Designing an antibody against ribosomal protein uS17c

The site on uS17c, a small ribosomal subunit protein from flowering plants, mixes greasy side chains with charged ones, mostly along β-strands. A binder has to cover the former without stranding the latter away from water or a polar partner.

The target sequence: MKPVIGMVVSNKMQKSVVVAVDHLFHHKLYNRYVKRTSKFMAHDENNECNIGDRVRLDPSRPLSKRKHWVVAEILKKARIYVPPSAKSSESSTNA

The starting antibody Fv: VH: EVQLVESGAEVVKPGASVKMSCKASGYTFTSYFMHWIKQTPGQGLEWIGAIYPKNGFTSYTQKFKVKATLTSDKSSSTAYMQLSSLTSEDSAVYFCARTELTPPFYLDYWGQGTSVTVSS VL: DIVMTQSPASLTVSLGQRATISCRASKSFDESNSEYLHWYQQRPGQPPKLLIYLADLLESGVPARFNGSGSGTDFTLNIHPVEEEDAATYYCQHYDNMRLTFGSGTKLEIK

The two are predicted to dock like this:
């Protein structure tokens, strides 16, 4: 198994995250490759991942029944949500 | 470690066909898409199409559907492109390059290019 | 079909200055696909080499003076400060639905 890149979609559990990963799927009926998204559970030892982070997952030995991946690197942190204040949110919208 | 070695330069006459090769090493040939890209002076890079050697799947840009034929040989880890009915517009450098089936979907390794010159 | 247009087609920049190259798609991408935009550097006589992937992530070994940004249909490559070795042609490339589309290319010259 190879490392994959995905986006964190859940971080509700201790030391575990759910990561959405795109891949090409062979649609045999139409003989085409289409993009498909699967969700993987991955180990996050230090609870560092937030929803929206882009991460690299390395394959690992089964850590649990559903957890066969480890977060190897956070490639890009999600934008920190800043509660709407009049200027910063409206400036982004107006720009 | 990963290498894509293309066949040598070709000088051919209009109306002929040419078949070039891209020999892969240092990875599992059948696990990656192999792409072909045309480069002409002043025109830049054009994607021709791709082949998946595991099952022989091919996909082409419409412009190249009649011009180009992609094949591969799993036993020699070699991808091939044949260009037919050559004209001066086919004179170019042709690259092979690979992508994974998962993100980021970029061309991570490229061959050195095969120069094709069509002259009368 | 999506056309990727780069501007300028060529530029000449003094050593140490900033080079700015833009890449624009002719149609909007689905937001989940907009991130599959990559930048390549091609020096004369060489194949293209990956520089930036997923719009703004540097490939291993690429100097920090290269910076990618953008989303949707508009993307930018910045080089600051420009070095002699940066003289090359730069291409953006987008992946969508098993199709690869290259930008029109930008030639950077150093004076």
């Amino acid at each position: 198994m190879k490392p994959v890149i995905g986006m964190v979609v859940s971080n509700k559990m201790q030391k575990s995250v759910v990561v959405a990963v795109d891949h090409l799927f062979h649609h045999k009926l139409y003989n085409r490759y289409v993009k498909r998204t699967s969700k993987f559970m991955a180990h996050d030892e230090n609870n560092e991942c937030n929803i929206g982070d882009r991460v690299r997952l390395d394959p690992s030995r089964p850590l649990s029944k559903r957890k066969h991946w480890v977060v190897a690197e956070i490639l890009k942190k999600a934008r920190i949500y800043v509660p709407p204040s009049a200027k910063s949110s409206e400036s982004s919208t107006n720009a | 470690e990963v290498q894509l070695v293309e066949s040598g330069a070709e000088v051919v006459k209009p109306g002929a066909s040419v078949k070039m090769s891209c020999k892969a090493s240092g990875y599992t040939f059948t696990s990656y898409f192999m792409h072909w890209i045309k480069q002409t002076p002043g025109q830049g890079l054009e994607w021709i199409g791709a082949i998946y050697p595991k099952n022989g799947f091919t996909s082409y840009t419409q412009k190249f559907k009649v011009k180009a034929t992609l094949t591969s040989d799993k036993s020699s880890s070699t991808a091939y492109m044949q260009l037919s009915s050559l004209t001066s517009e086919d004179s170019a450098v042709y690259f092979c390059a690979r992508t994974e089936l998962t993100p980021p979907f970029y061309l991570d390794y490229w061959g050195q290019g095969t120069s094709v010159t069509v002259s009368s | 079909d999506i056309v990727m247009t780069q501007s300028p087609a060529s530029l000449t920049v003094s050593l140490g200055q900033r080079a700015t190259i833009s890449c624009r798609a002719s149609k909007s991408f689905d937001e989940s696909n907009s991130e599959y935009l990559h930048w390549y550097q091609q020096r004369p006589g060489q194949p293209p080499k990956l520089l930036i992937y997923l719009a703004d992530l540097l490939e291993s070994g690429v100097p920090a003076r290269f910076n990618g940004s953008g989303s949707g249909t508009d993307f930018t490559l910045n080089i600051h400060p420009v070095e002699e070795e940066d003289a090359a042609t730069y291409y953006c490339q987008h992946y969508d639905n098993m199709r690869l589309t290259f930008g029109s290319g930008t030639k950077l010259e150093i004076k």

All structures here, and all gains, losses and ties, are computational estimates rather than measurements. Numbering runs sequentially along each chain, and residues without a chain label belong to the target. Each trial modifies the working design, the best so far.

The first trial puts phenylalanine in place of light-chain Tyr36, and this should come out far behind the working design. The tyrosine hydrogen-bonds to Asp22, and the replacement removes only its hydroxyl. No reliable pose emerges, which suggests that the carboxylate needs this partner.

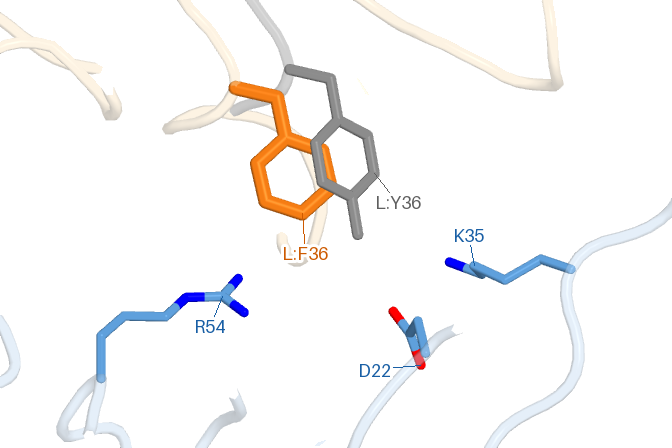
Phenylalanine in place of light-chain Tyr36 near Asp22, Lys35 and Arg54, with the old side chain gray, the new one orange and target residues blue. The close-ups each come from a single predicted structure, whose polar contacts are dashed; the discussion ignores those that don't recur across predictions.

Leucine in place of heavy-chain Tyr32, with light-chain threonine for Asn33, phenylalanine for Tyr53 and serine for Asp56, is predicted to hurt binding badly. The original residues hydrogen-bond to Lys2 and Lys35, graze Ile5 and Leu75, and form a salt bridge with Lys76. Disturbing three lysine partners could be costly, but the pose is too uncertain to show which matters.

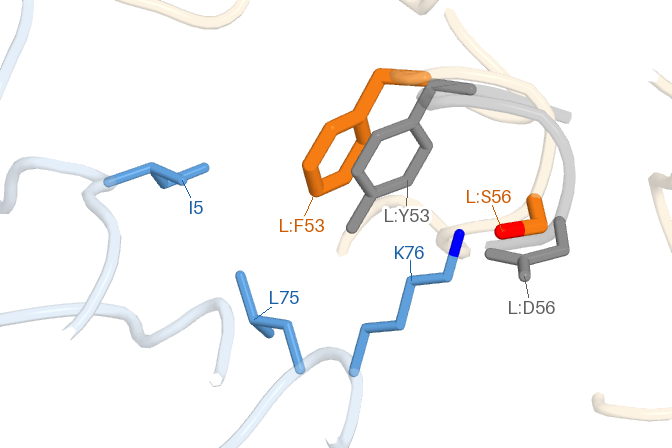
Serine in place of light-chain Asp56 and phenylalanine in place of light-chain Tyr53, near Ile5, Leu75 and Lys76.

Versus the working design, a variant with proline in place of heavy-chain Tyr106 is predicted to bind more weakly. This tyrosine has no steady target contact and the variant has no dependable pose, so contacts offer no explanation. Proline may distort the surrounding loop, CDR-H3.

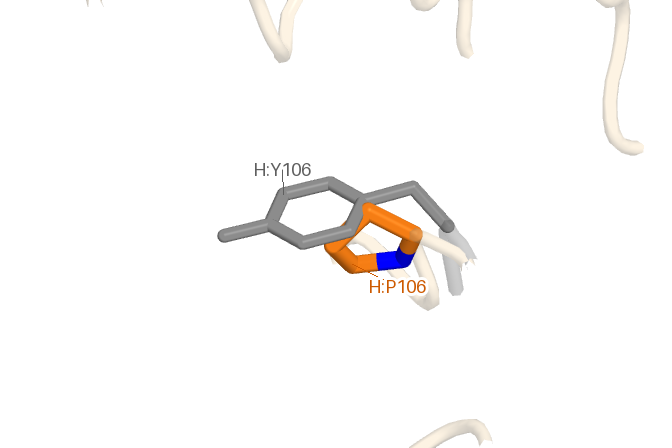
Proline in place of heavy-chain Tyr106, with no target residue close enough to draw.

Leucine in place of heavy-chain Tyr52 should come out level with the working design. Both side chains lie against Tyr33, so this CDR-H2 position apparently needs neither a ring nor a hydroxyl.

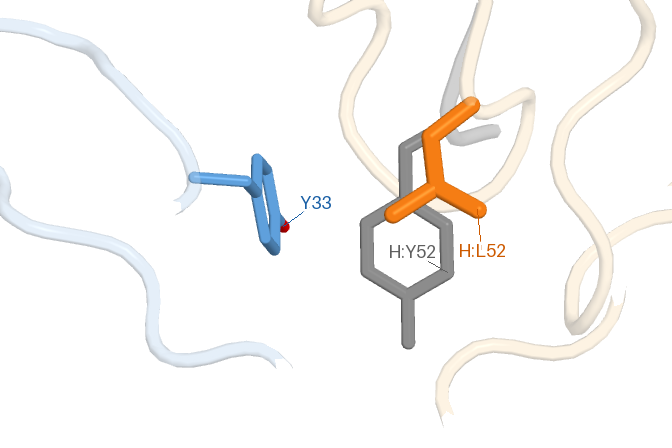
Leucine in place of heavy-chain Tyr52, beside Tyr33.

The next trial combines heavy-chain aspartate for Tyr52, tryptophan for Phe57 and lysine for Thr102 with glycine in place of light-chain Tyr53, and looks binding-neutral in the model. The aspartate hydrogen-bonds to Tyr33, the tryptophan to the Asn31 backbone and the lysine to the Pro3 backbone. Packing on Arg32 and light touches on Ile5 and Leu75 disappear. The new bonds may merely offset those losses and the cost of shedding water.

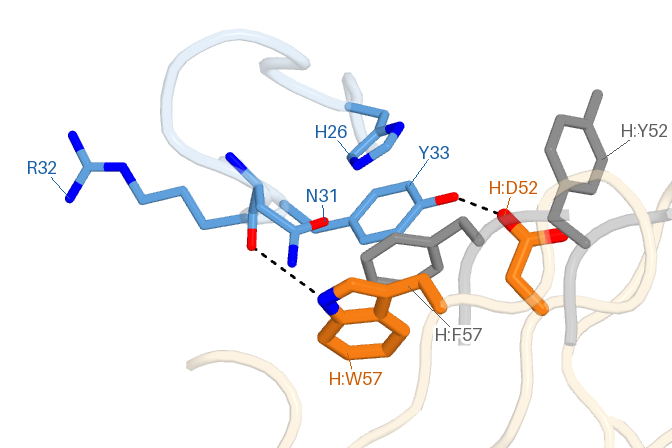
Tryptophan in place of heavy-chain Phe57 and aspartate in place of heavy-chain Tyr52, near His26, Asn31, Arg32 and Tyr33.

With methionine in place of heavy-chain Phe33 and phenylalanine in place of light-chain Tyr95, the predicted binding is about as good as the working design's. Methionine keeps the contact with Tyr33 but gives up Leu24, which the new light-chain ring now rests against. Coverage of Leu24 seems simply to change hands, and added salt bridges to Lys35 and Arg54 bring no net gain.

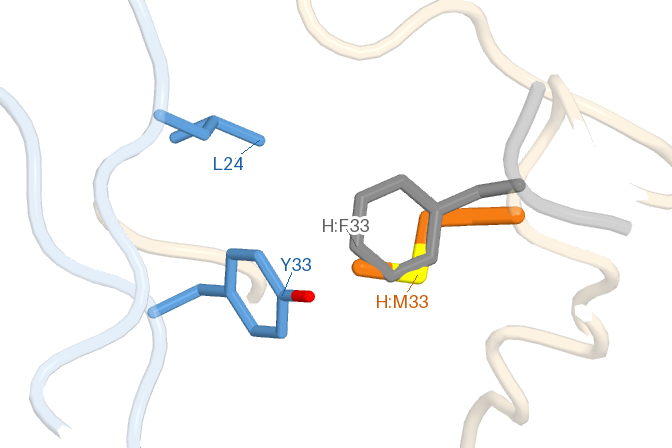
Methionine in place of heavy-chain Phe33, near Leu24 and Tyr33.

Serine in place of heavy-chain Pro103 should come out far ahead, and it becomes the working design. Proline only leans on Asp22, whereas serine also forms a backbone-to-backbone hydrogen bond with it. Neighboring heavy-chain Phe105 gains contact with Asp22 and His23. Proline lacks an amide hydrogen, so replacing it probably lets CDR-H3 pair with the target strand.

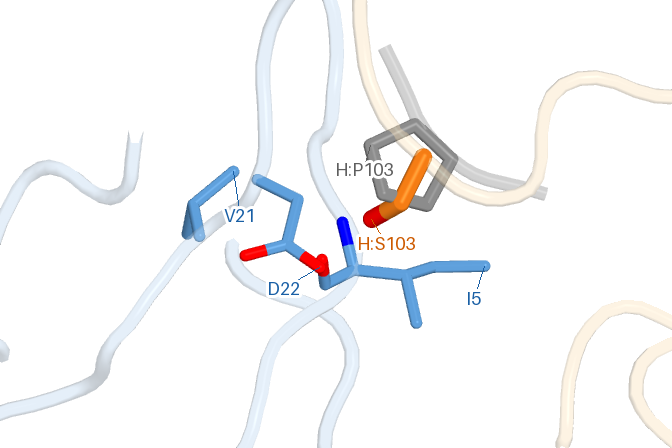
Serine in place of heavy-chain Pro103, near Ile5, Val21 and Asp22.

Phenylalanine in place of both light-chain Asn33 and light-chain Tyr95 is predicted to help binding, and both are carried forward. The first trades a hydrogen bond to Lys35 for packing on Met7, Ala20 and Asp22, while the second closes on Leu24. Lys35 picks up contacts from heavy-chain Phe105 and light-chain Asn97. Covering more nonpolar surface is a plausible cause, though neither replacement is tried alone.

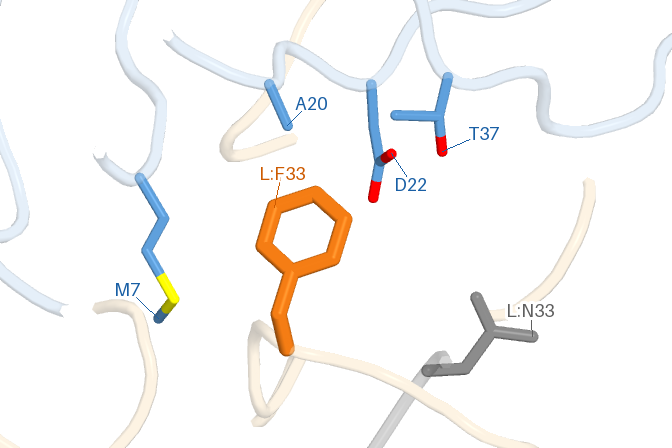
Phenylalanine in place of light-chain Asn33 near Met7, Ala20, Asp22 and Thr37, with the old binder laid onto the new pose.

Versus the working design, a variant with isoleucine in place of light-chain Phe29 and aspartate in place of light-chain Asn97 is expected to bind equally well. Neither residue at the first position holds a target contact. The aspartate keeps the contacts with Val34 and the Lys35 backbone and adds a salt bridge to Lys35, which may be worth little in competition with water.

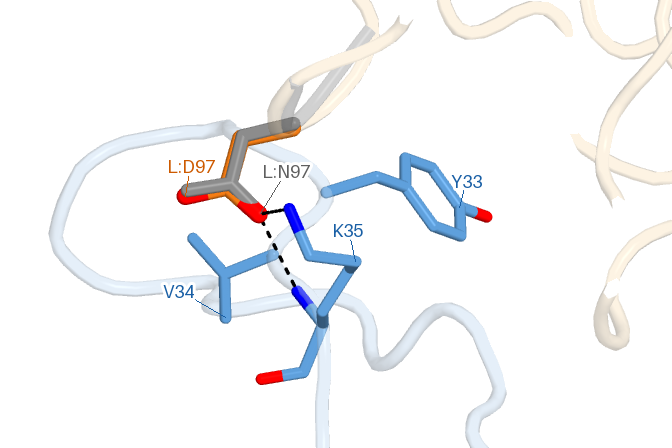
Aspartate in place of light-chain Asn97, near Tyr33, Val34 and Lys35.

A design with heavy-chain glycine for Ser31 and tyrosine for Phe105, plus light-chain leucine for Tyr36 and valine for Phe95, should come out far behind. The glycine, leucine and valine make no steady contacts, sacrificing a faint touch on Lys2, the hydrogen bond to Asp22 and some packing on Leu24. The new tyrosine bonds to the Asp22 and His23 backbone but leaves Lys35. The result fits the earlier need for light-chain Tyr36, although blame cannot be divided.

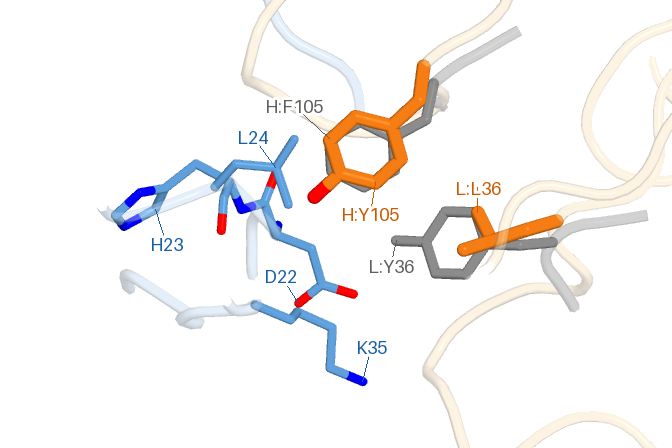
Tyrosine in place of heavy-chain Phe105 and leucine in place of light-chain Tyr36, near Asp22, His23, Leu24 and Lys35.

Four heavy-chain replacements, histidine for Tyr52, phenylalanine for Glu100, alanine for Ser103 and leucine for Phe105, are predicted to hurt binding. Histidine still meets Tyr33, phenylalanine reaches Lys2, and alanine preserves the backbone bond to Asp22. Leucine, however, keeps only Leu24 of the old ring's partners, and light-chain Phe33 leaves Met7 and Ala20. Thinner packing may be responsible, along with the lost hydrogen bond from heavy-chain Tyr32 to Lys2.

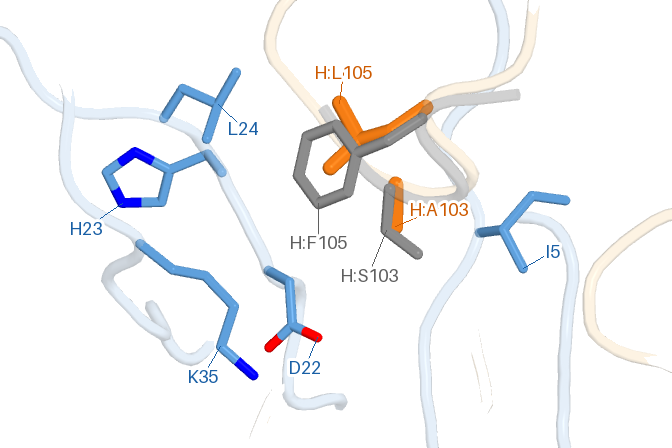
Leucine in place of heavy-chain Phe105 and alanine in place of heavy-chain Ser103, near Ile5, Asp22, His23, Leu24 and Lys35.

With heavy-chain phenylalanine for Tyr52 and methionine for Ser103, plus light-chain isoleucine for Phe33 and aspartate for Asn97, the variant is predicted to be the stronger binder, and all four enter the working design. Methionine keeps the backbone bond and extends over Ile5 and Val21, while isoleucine adds Val21 to its predecessor's contacts. Phenylalanine stays on Tyr33, and aspartate now only brushes its neighbors. Fuller hydrophobic coverage probably helps, but the credit belongs to the set.

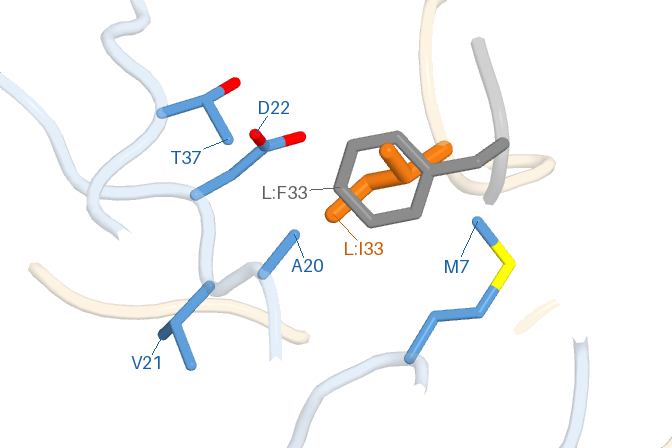
Isoleucine in place of light-chain Phe33, near Met7, Ala20, Val21, Asp22 and Thr37.

Histidine in place of heavy-chain Met103 should come out behind the working design. It keeps the backbone bond to Asp22 and adds a hydrogen bond to the Ile5 backbone, but loses Val21, and light-chain Tyr53 comes off Ile5. A flexible nonpolar chain apparently suits this patch better than a polar ring.

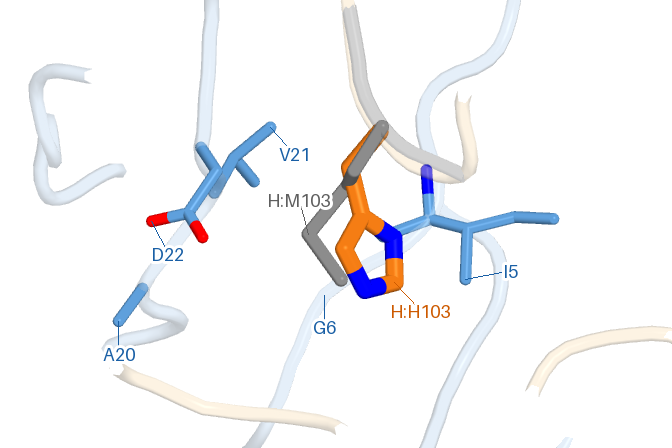
Histidine in place of heavy-chain Met103, near Ile5, Gly6, Ala20, Val21 and Asp22.

Tyrosine in place of heavy-chain Glu100, with lysine in place of heavy-chain Thr102, is computed to be binding-neutral. Lys2 exchanges a salt bridge and a hydrogen bond for packing against tyrosines, and the new lysine lies along Val4 and His23, which threonine only skims. The gains and losses may cancel.

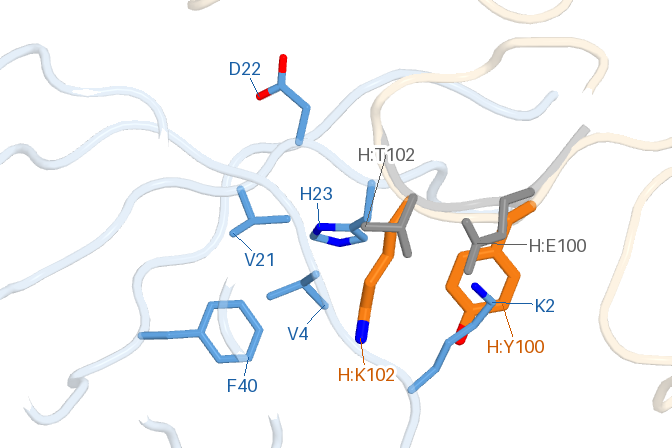
Lysine in place of heavy-chain Thr102 and tyrosine in place of heavy-chain Glu100, near Lys2, Val4, Asp22 and His23.

Versus the working design, a variant with serine in place of heavy-chain Pro104 and tryptophan in place of heavy-chain Phe105 is predicted to be much weaker. Serine abandons Ile5, tryptophan retains only Leu24, and heavy-chain Leu101 loses its backbone bond to Leu24. A looser backbone, a bulkier ring or both may unseat CDR-H3.

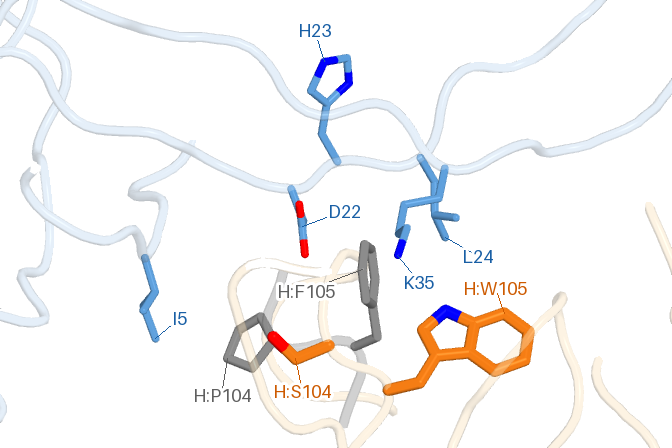
Tryptophan in place of heavy-chain Phe105 and serine in place of heavy-chain Pro104, near Ile5, Asp22, His23, Leu24 and Lys35.

The best design carries heavy-chain Phe52 and Met103 and light-chain Ile33, Phe95 and Asp97. Its interface is confidently modelled, and it is predicted to bind far better than the start.

Its sequence: VH: EVQLVESGAEVVKPGASVKMSCKASGYTFTSYFMHWIKQTPGQGLEWIGAIFPKNGFTSYTQKFKVKATLTSDKSSSTAYMQLSSLTSEDSAVYFCARTELTMPFYLDYWGQGTSVTVSS VL: DIVMTQSPASLTVSLGQRATISCRASKSFDESISEYLHWYQQRPGQPPKLLIYLADLLESGVPARFNGSGSGTDFTLNIHPVEEEDAATYYCQHFDDMRLTFGSGTKLEIK

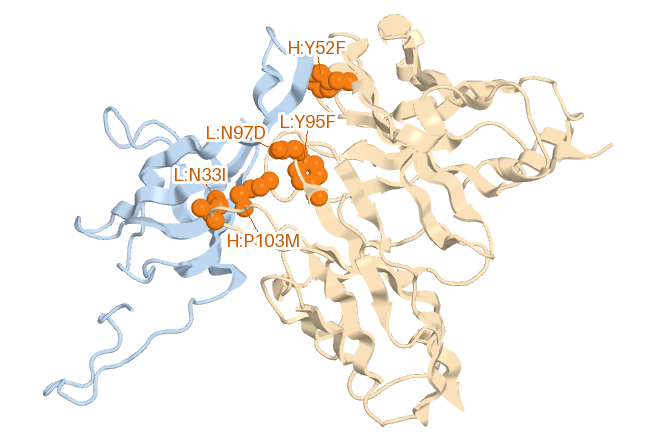
The final complex, with the target pale blue, the binder pale orange and side chains that differ from the start as orange spheres.

The predictions favor a CDR-H3 that pairs its backbone with Leu24 and Asp22, through heavy-chain positions 101 and 103, and a light-chain Tyr36 whose hydroxyl meets Asp22. Around these, they favor nonpolar side chains over Ile5, Met7, Ala20, Val21 and Leu24, supplied by heavy-chain Met103, Pro104 and Phe105 and light-chain Ile33 and Phe95. Heavy-chain Phe33 and Phe57 cover Tyr33, where heavy-chain position 52 is tolerant. Polar or acidic partners remain beside Lys2, Lys35, Arg54 and Lys76, although extra salt bridges show no clear benefit.

The predictions argue against removing the light-chain Tyr36 hydroxyl, against proline at heavy-chain 103 or 106, and against histidine at heavy-chain 103. They also discourage disturbing several lysine partners at once or replacing heavy-chain Phe105, though that evidence comes only from combined replacements.